# Fitting a minibinder to a DUF4286 protein

The target is a DUF4286 domain-containing protein from Parapedobacter: MYLYNATLIAESDIGETVRTYLTERLVYEAEGGGTDLFFLEMLDSPHDGVTYCIQLRAENRDAITLFQETHLAAIRTQLETAYAGKILFFDSIMKYLNS

The starting design is an 88-residue minibinder: GPSEIDLEEFKRLLEEAIKKAIPDYEVVSLTRHDGDDSVSYILVARHKGSGRRADIEMTISDEDLARVGVDILVASFVPDIEQLIEAH

A model of the two together, with the target as the first chain:
């Protein structure tokens, strides 16, 4: 079991617009296996701007790769086209080691 | 090209940020993994009390890391670490 997290830091002037876009876009992804998809805002972020997280709990890395290459790639392209230079992005993958 | 970030310096910065944000954890290792189109870092952190380990694979460009800093990078996975530990 893996936890994928994508972090996006939007400059404050576009924070609400980015939130609206991601909210609408990720409601679509909740269907089917999407009950393991979460959209979060980081409270008390140590960075200026608004920090959002997109989280996917997945059984294997192939499911994460598929999400990255399809839905996340589309999201990143849209946001980079609309707001070039105003969004920072990084992601991480964690593995569940024990229960 | 290769990362401009020295791996030992990045590990030291991660150790400082983890000590501040989640002091019950310690860094065991940080390794760099070069993919076809990206660079990933595998951080292994361990809970000091229980010995449980968390392996965190992070993908970030050198440009983005320099702009955001290590504190936000650590903050981004703090909630995930606590969820993984509590889910045992």
């Amino acid at each position: 079991m893996y936890l994928y997290n994508a972090t996006l830091i939007a400059e404050s002037d576009i924070g609400e617009t980015v939130r609206t876009y991601l909210t609408e876009r990720l409601v679509y992804e909740a269907e089917g296996g999407g009950t393991d998809l979460f959209f979060l805002e980081m409270l008390d972020s140590p960075h200026d701007g608004v920090t959002y997280c997109i989280q996917l709990r997945a059984e294997n890395r192939d499911a994460i790769t598929l999400f990255q290459e399809t839905h996340l790639a589309a999201i990143r392209t849209q946001l980079e086209t609309a707001y070039a230079g105003k969004i920072l992005f990084f992601d991480s993958i964690m593995k569940y080691l024990n229960s | 090209g290769p990362s401009e970030i020295d791996l030992e310096e990045f590990k030291r910065l991660l150790e400082e940020a983890i000590k501040k944000a989640i002091p019950d954890y310690e860094v065991v290792s940080l390794t760099r993994h070069d993919g076809d189109d990206s660079v990933s870092y595998i951080l292994v952190a361990r809970h000091k009390g229980s010995g449980r380990r968390a392996d965190i694979e992070m993908t970030i460009s050198d440009e983005d890391l320099a702009r955001v800093g290590v504190d936000i990078l650590v903050a981004s996975f703090v909630p995930d670490i606590e969820q993984l530990i509590e889910a045992h």

The site centres on the target strand that carries Leu88, Phe90, Met94 and Tyr96, with a nearby loop supplying Pro46 and His47. The binder's third strand pairs with that strand through backbone hydrogen bonds, while its third helix lies against the sheet and loop.

Every structure and binding verdict here comes from computation rather than experiment. Each trial modifies the parent sequence, meaning the best design so far. Replaced residues belong to the binder, and the residues they touch belong to the target.

## The pairing strand

Problem: Trial 1 makes I60L, where Ile60 rests on the target's Phe90. Is binding predicted to get worse or better?

Solution: Worse, most likely. No reliable pose emerges. Leucine is equally hydrophobic, so the branched shape of isoleucine, which suits strands, may matter.

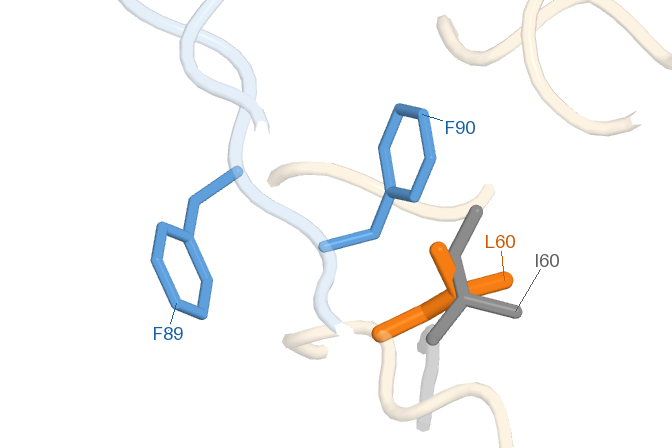
I60L near target Phe89 and Phe90, with the old side chain gray, the new one orange and target residues blue. Here and below, any dashes link polar atoms that lie close in one sampled model; the text goes by what most predictions agree on, which may be fewer bonds.

Problem: Trial 2 combines I56K and I60V, whose isoleucines cover the target's Met94 and Phe90. How does binding change?

Solution: Predicted binding erodes sharply, and the binder cannot be placed with confidence. A charge beside methionine and a smaller group on the aromatic ring could both hurt, but their effects are inseparable here.

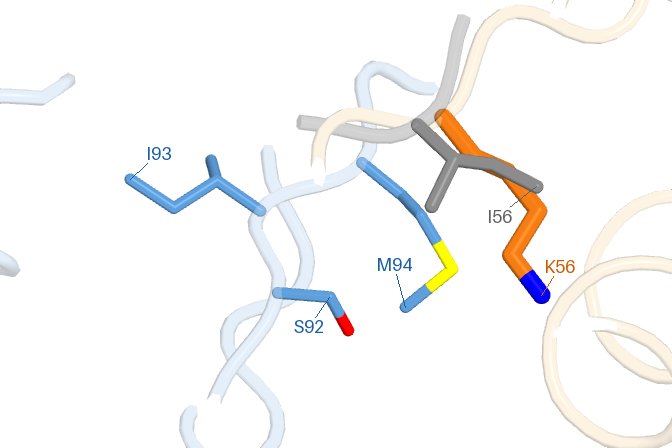
I56K near target Ser92, Ile93 and Met94.

Problem: Trial 3 makes E57Y, where Glu57 shares a backbone hydrogen bond with the target's Ile93. Should it be avoided?

Solution: On this parent sequence, yes: predicted binding drops. The pose is too uncertain to explain why.

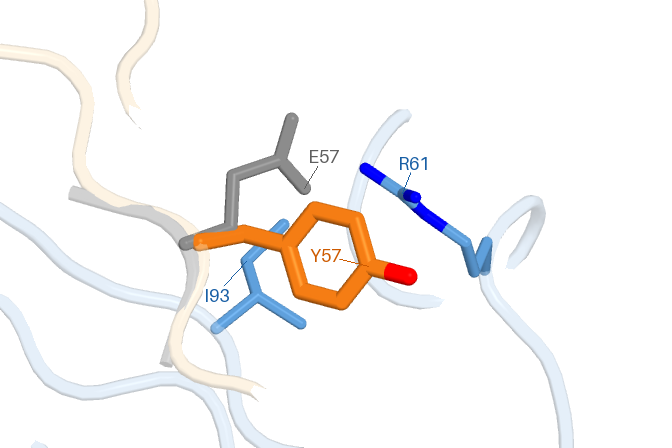
E57Y near target Arg61 and Ile93.

Problem: Asp55 only grazes the target's Ile93, Met94, Lys95 and Leu97. Tighter or looser binding after D55S in trial 4?

Solution: Neither, really, in the prediction. Serine skims the same residues, suggesting that the charge contributes little.

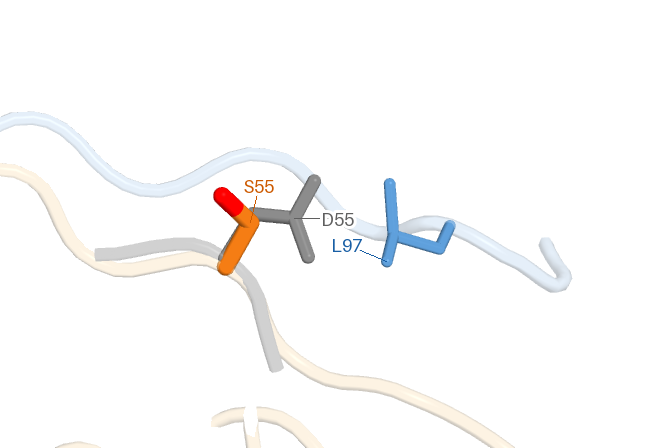
D55S near target Leu97.

Problem: Trial 5 makes A54I, where Ala54 just reaches the target's Leu97. Does it compromise binding relative to the parent sequence?

Solution: No, it is a large predicted improvement and is carried forward. Ile54 packs against the target's Tyr96, probably giving the ring a hydrophobic partner that alanine is too short to provide. The pose shifts: binder Arg53 and Asp55 gain hydrogen bonds to target Asn98 and Leu97, respectively, while binder Glu57 and Thr59 lose their backbone pairing and Ile60 leaves the target's Phe90.

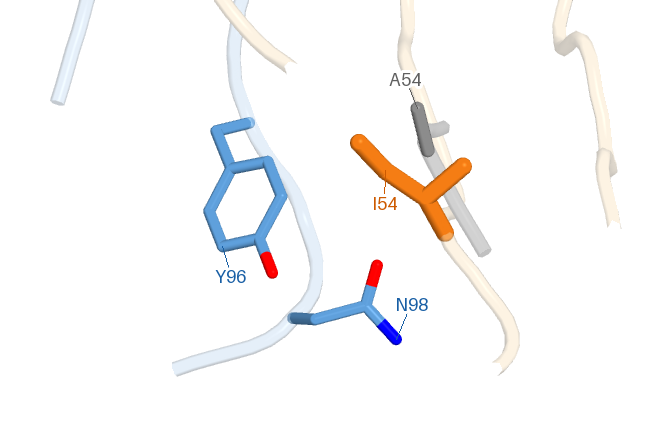
A54I near target Tyr96 and Asn98, with the old binder laid onto the new pose.

## The helix over the sheet

Problem: Trial 6 makes L84F, where Leu84 sits against the target's Met1, Leu3 and Met94. Can you tell whether binding gets worse or better?

Solution: Much worse, by prediction. Phe84 trades Met1 for Lys95 and Tyr96, and binder Arg53 and Asp55 lose their hydrogen bonds to the target's Asn98. The ring may be too bulky to seat without disturbing the neighbouring strand.

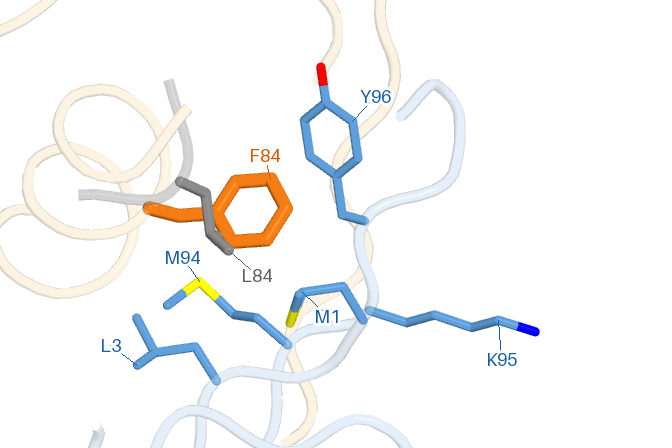
L84F near target Met1, Leu3, Met94, Lys95 and Tyr96.

Problem: Trial 7 makes P79F, at a helix position with no lasting target contact. What does this do to binding?

Solution: It boosts predicted binding and joins the parent sequence. Phe79 reaches the target's Met42 and Cys53, whose sulfur-containing side chains suit an aromatic ring. Removing proline may also steady the helix. The pose shifts again: binder Glu57 and Thr59 regain their backbone pairing and Met58 meets the target's Phe90, while the hydrogen bonds gained with A54I are lost.

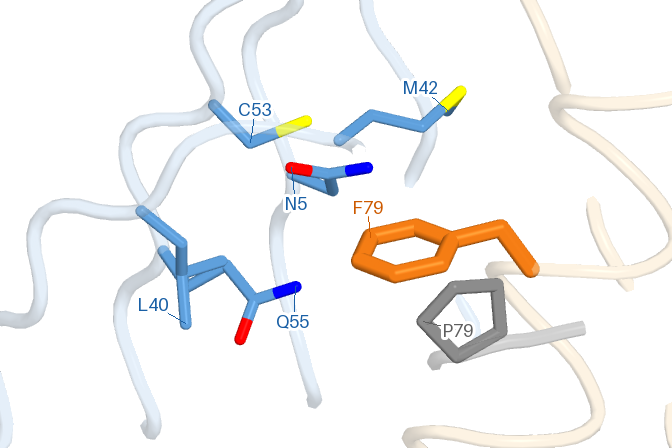
P79F near target Asn5, Leu40, Met42, Cys53 and Gln55.

## Where strand and helices meet the target

Problem: Trial 8 pairs R53Y with I60R. Arg53 now lies against the target's Leu97 and bonds to its backbone, and Ile60 is back on Phe90. Should the pair be avoided?

Solution: Yes, predicted binding drops steeply. Tyr53 keeps the Leu97 contacts, but Arg60 hardly reaches Phe90, and binder Asp80 loses its hydrogen bond to the target's Asn5. A charge in this hydrophobic patch is the likelier culprit, though it is not tested alone.

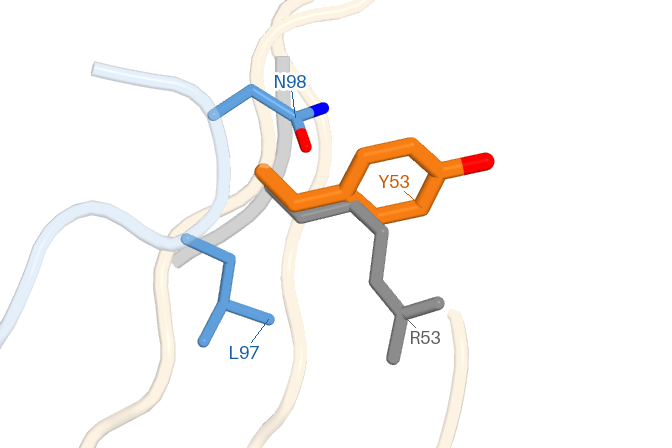
R53Y near target Leu97 and Asn98.

Problem: Leu84 now touches the target's Leu3, Met94 and Tyr96, with a backbone hydrogen bond to Tyr96. Tighter or looser after L84I in trial 9?

Solution: Neither is predicted, so leucine stays. Isoleucine preserves these contacts, suggesting that any similarly sized aliphatic group may serve.

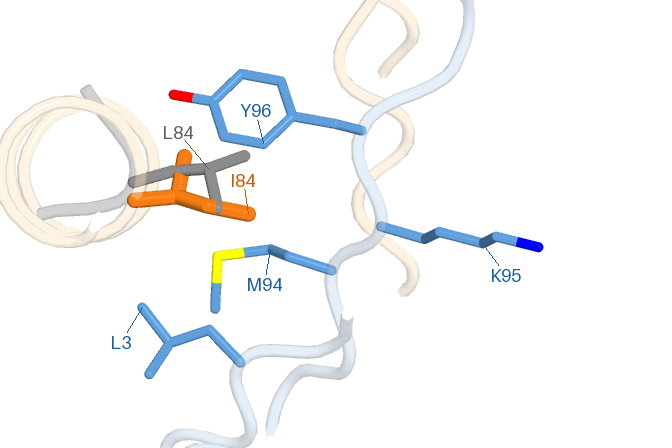
L84I near target Leu3, Met94, Lys95 and Tyr96.

Problem: Trial 10 combines R53W and E57Y. Arg53 engages the target's Leu97, while Glu57 pairs with Ile93 and now forms a salt bridge with Arg61. Is binding compromised?

Solution: No, it is predicted to match the parent sequence, which stands. Trp53 only brushes Leu97, and Tyr57 gives up the salt bridge but keeps the backbone bond. Since E57Y fares worse in trial 3, its effect apparently depends on the surrounding sequence.

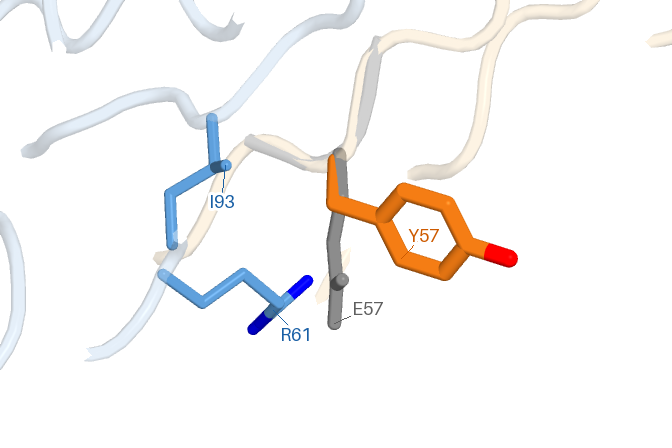
E57Y near target Arg61 and Ile93.

Problem: Trial 11 makes G51H and R67Q. Gly51 grazes the target's Ser99, and Arg67, on the second helix, rests on Leu88 and hydrogen-bonds to the Gly85 backbone. Worse or better?

Solution: Most likely neither. His51 finds no stable partner, and Gln67 keeps only the Leu88 packing, so the hydrogen bond looks dispensable.

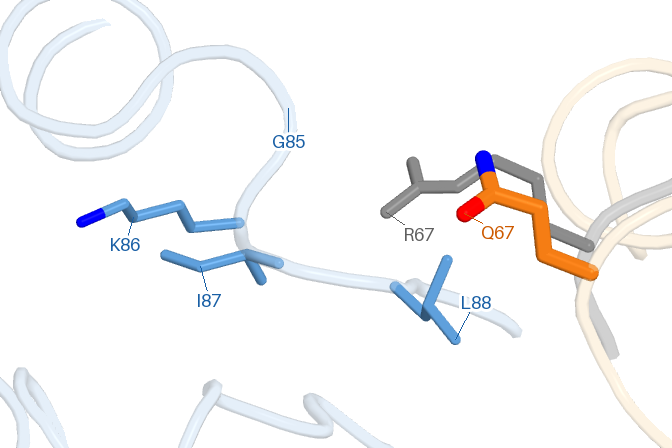
R67Q near target Gly85, Lys86, Ile87 and Leu88.

Problem: Trial 12 makes I54E and F79Y, where Ile54 meets the target's Tyr96 and Phe79 covers Met42 and Cys53. Briefly, how does binding change?

Solution: It erodes in the prediction. Glu54 keeps Tyr96 and adds a hydrogen bond to it, and Tyr79 adds Leu40. Yet the pose shifts, exchanging the pairing at binder Glu57 and Thr59 for bonds to the target's Leu97 and Asn98. Either polar group may be unwelcome on a hydrophobic surface.

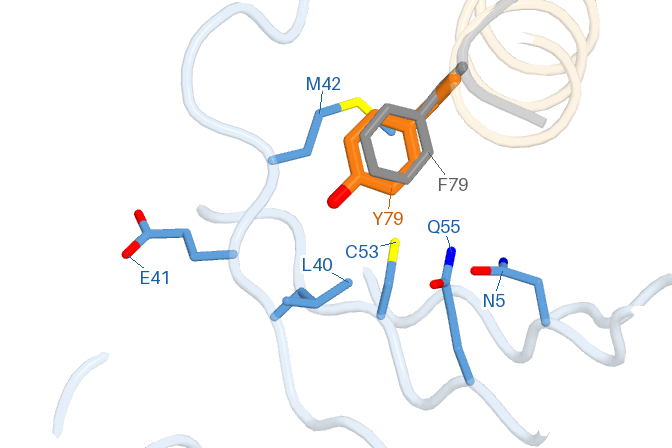
F79Y near target Asn5, Leu40, Glu41, Met42, Cys53 and Gln55.

Problem: Trial 13 makes I54P, again at the residue facing the target's Tyr96. Should it be avoided?

Solution: Yes, predicted binding falls a long way. Pro54 still touches Tyr96, but the strand slips: binder Glu57 pairs with target Lys95 instead of Ile93, and binder Ile56 leaves target Met94. Proline's constrained backbone probably distorts the strand.

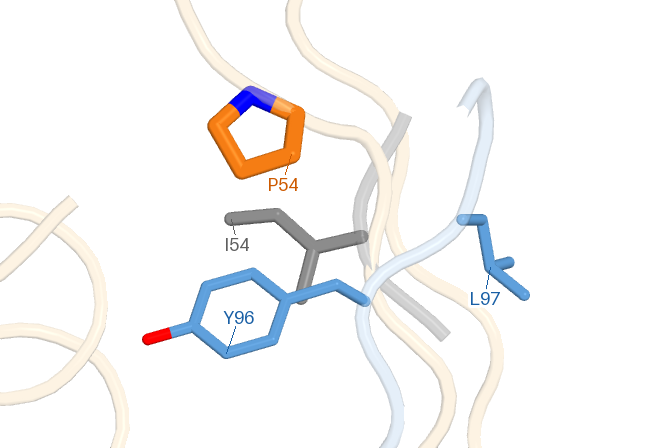
I54P near target Tyr96 and Leu97, with the old binder laid onto the new pose.

Problem: Leu84 contacts the target's Leu3, Met94 and Tyr96, while Ala87 skims Arg57. Tighter or looser after L84K and A87G in trial 14?

Solution: Looser, as modelled. Lys84 loses Leu3 and the backbone bond to Tyr96, Gly87 holds no contact, and binder Asp80 releases the target's Asn5. Lysine may suit this hydrophobic spot poorly, and glycine may loosen the helix.

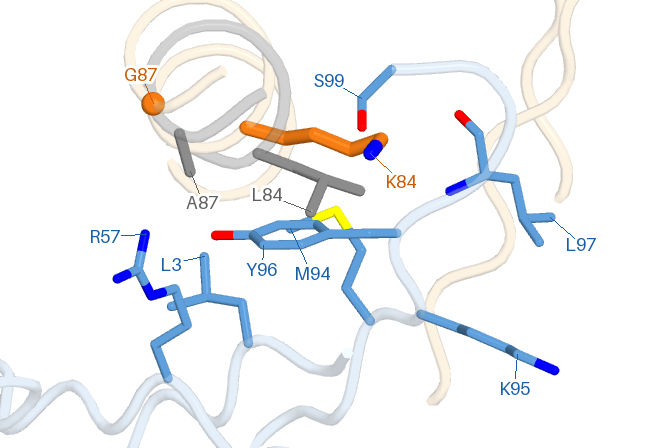
L84K and A87G near target Leu3, Arg57, Met94, Lys95, Tyr96, Leu97 and Ser99.

Problem: Trial 15 makes A87E, at the helix tip that lightly touches the target's Arg57. Does it compromise binding?

Solution: No, predicted binding is level and the parent sequence is unchanged. Glu87 forms no lasting contact, even with that arginine, so it probably faces solvent.

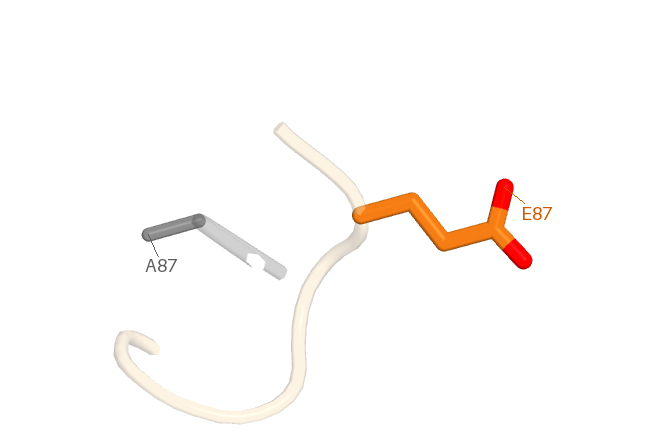
A87E, with the old binder laid onto the new pose and no target residue close enough to draw.

Problem: Trial 16 combines R53W and L73W, where Arg53 engages the target's Leu97 and Leu73 packs against Phe90. Does binding get worse or better?

Solution: Far worse, the prediction says. Trp73 stays on Phe90, but the pose shifts, Trp53 bonds to Asn98 instead of Leu97, and binder Glu57 and Thr59 come unpaired. R53W is tolerated in trial 10, so crowding by Trp73 is a plausible but unproven cause.

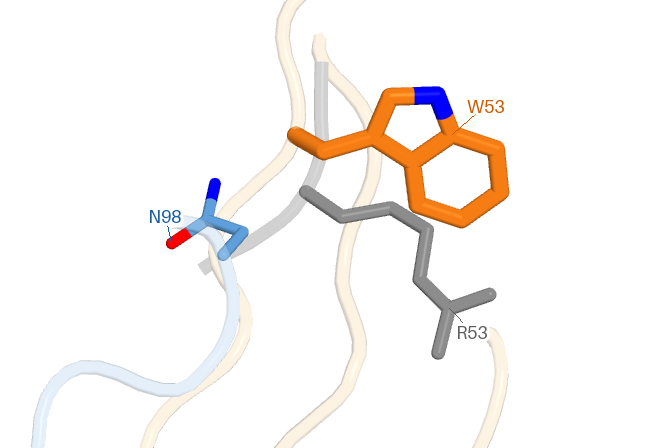
R53W near target Asn98, with the old binder laid onto the new pose.

Problem: Trial 17 makes R53L and I72T. Arg53 lies along the target's Leu97, and Ile72 touches Pro46, His47 and Phe90. How does binding respond?

Solution: Predicted binding rises, and both replacements are kept. Leu53 retains the packing and backbone bond with Leu97, while Thr72 keeps His47 and Phe90. Binder Asp71 and Thr72 leave the target's Pro46, and binder Gln83 gains a hydrogen bond to target Gln55. Leucine may suit Leu97, or the smaller threonine may let the helix settle, but neither can be credited alone.

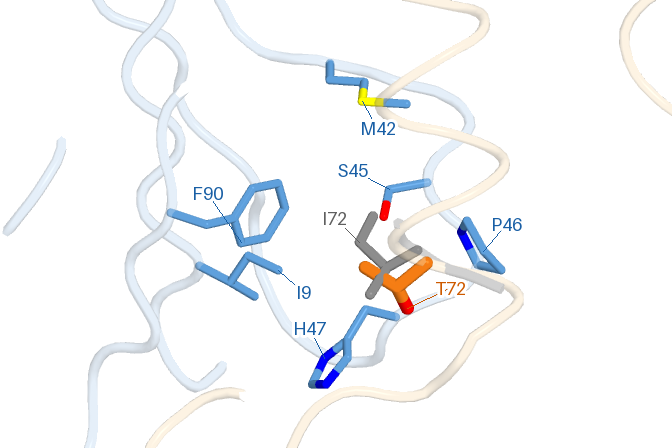
I72T near target Ile9, Met42, Ser45, Pro46, His47 and Phe90.

## The whole interface

The best design carries R53L, A54I, I72T and P79F. It has a confidently modelled interface and is predicted to bind far better than the starting design: GPSEIDLEEFKRLLEEAIKKAIPDYEVVSLTRHDGDDSVSYILVARHKGSGRLIDIEMTISDEDLARVGVDTLVASFVFDIEQLIEAH

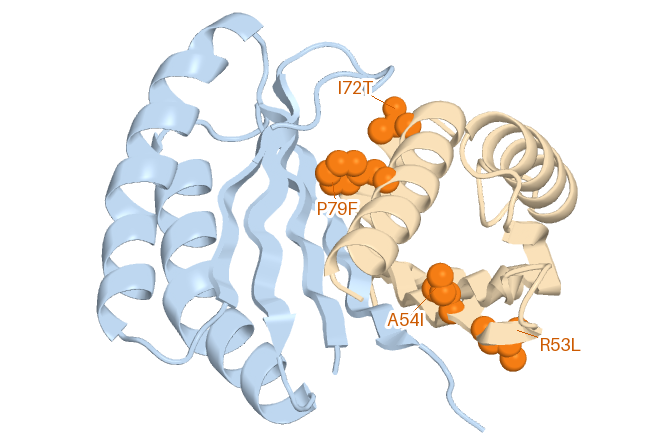
The final complex, with the target pale blue, the binder pale orange and side chains that differ from the start as orange spheres.

The predictions favor a binder strand whose backbone at positions 53, 55, 57 and 59 pairs with the target's Leu97, Lys95, Ile93 and Asp91. Its side chains should offer hydrophobic cover: isoleucine at 54 for the target's Tyr96, at 56 for Met94 and at 60 for Phe90.

On the binder's helix, they favor phenylalanine at 79 for the target's Met42 and Cys53, and leucine or isoleucine at 84 for Leu3, Met94 and Tyr96. Leucine at 73 and the pairing of Leu53 with Thr72 are worth keeping, as are the hydrogen bonds from binder Asp80 and Gln83 to target Asn5 and Gln55.

They disfavor proline at 54, phenylalanine at 84 and even leucine at 60. Less certainly, because these come in combinations, they disfavor tryptophan at 73 and charges at 54, 56, 60 or 84.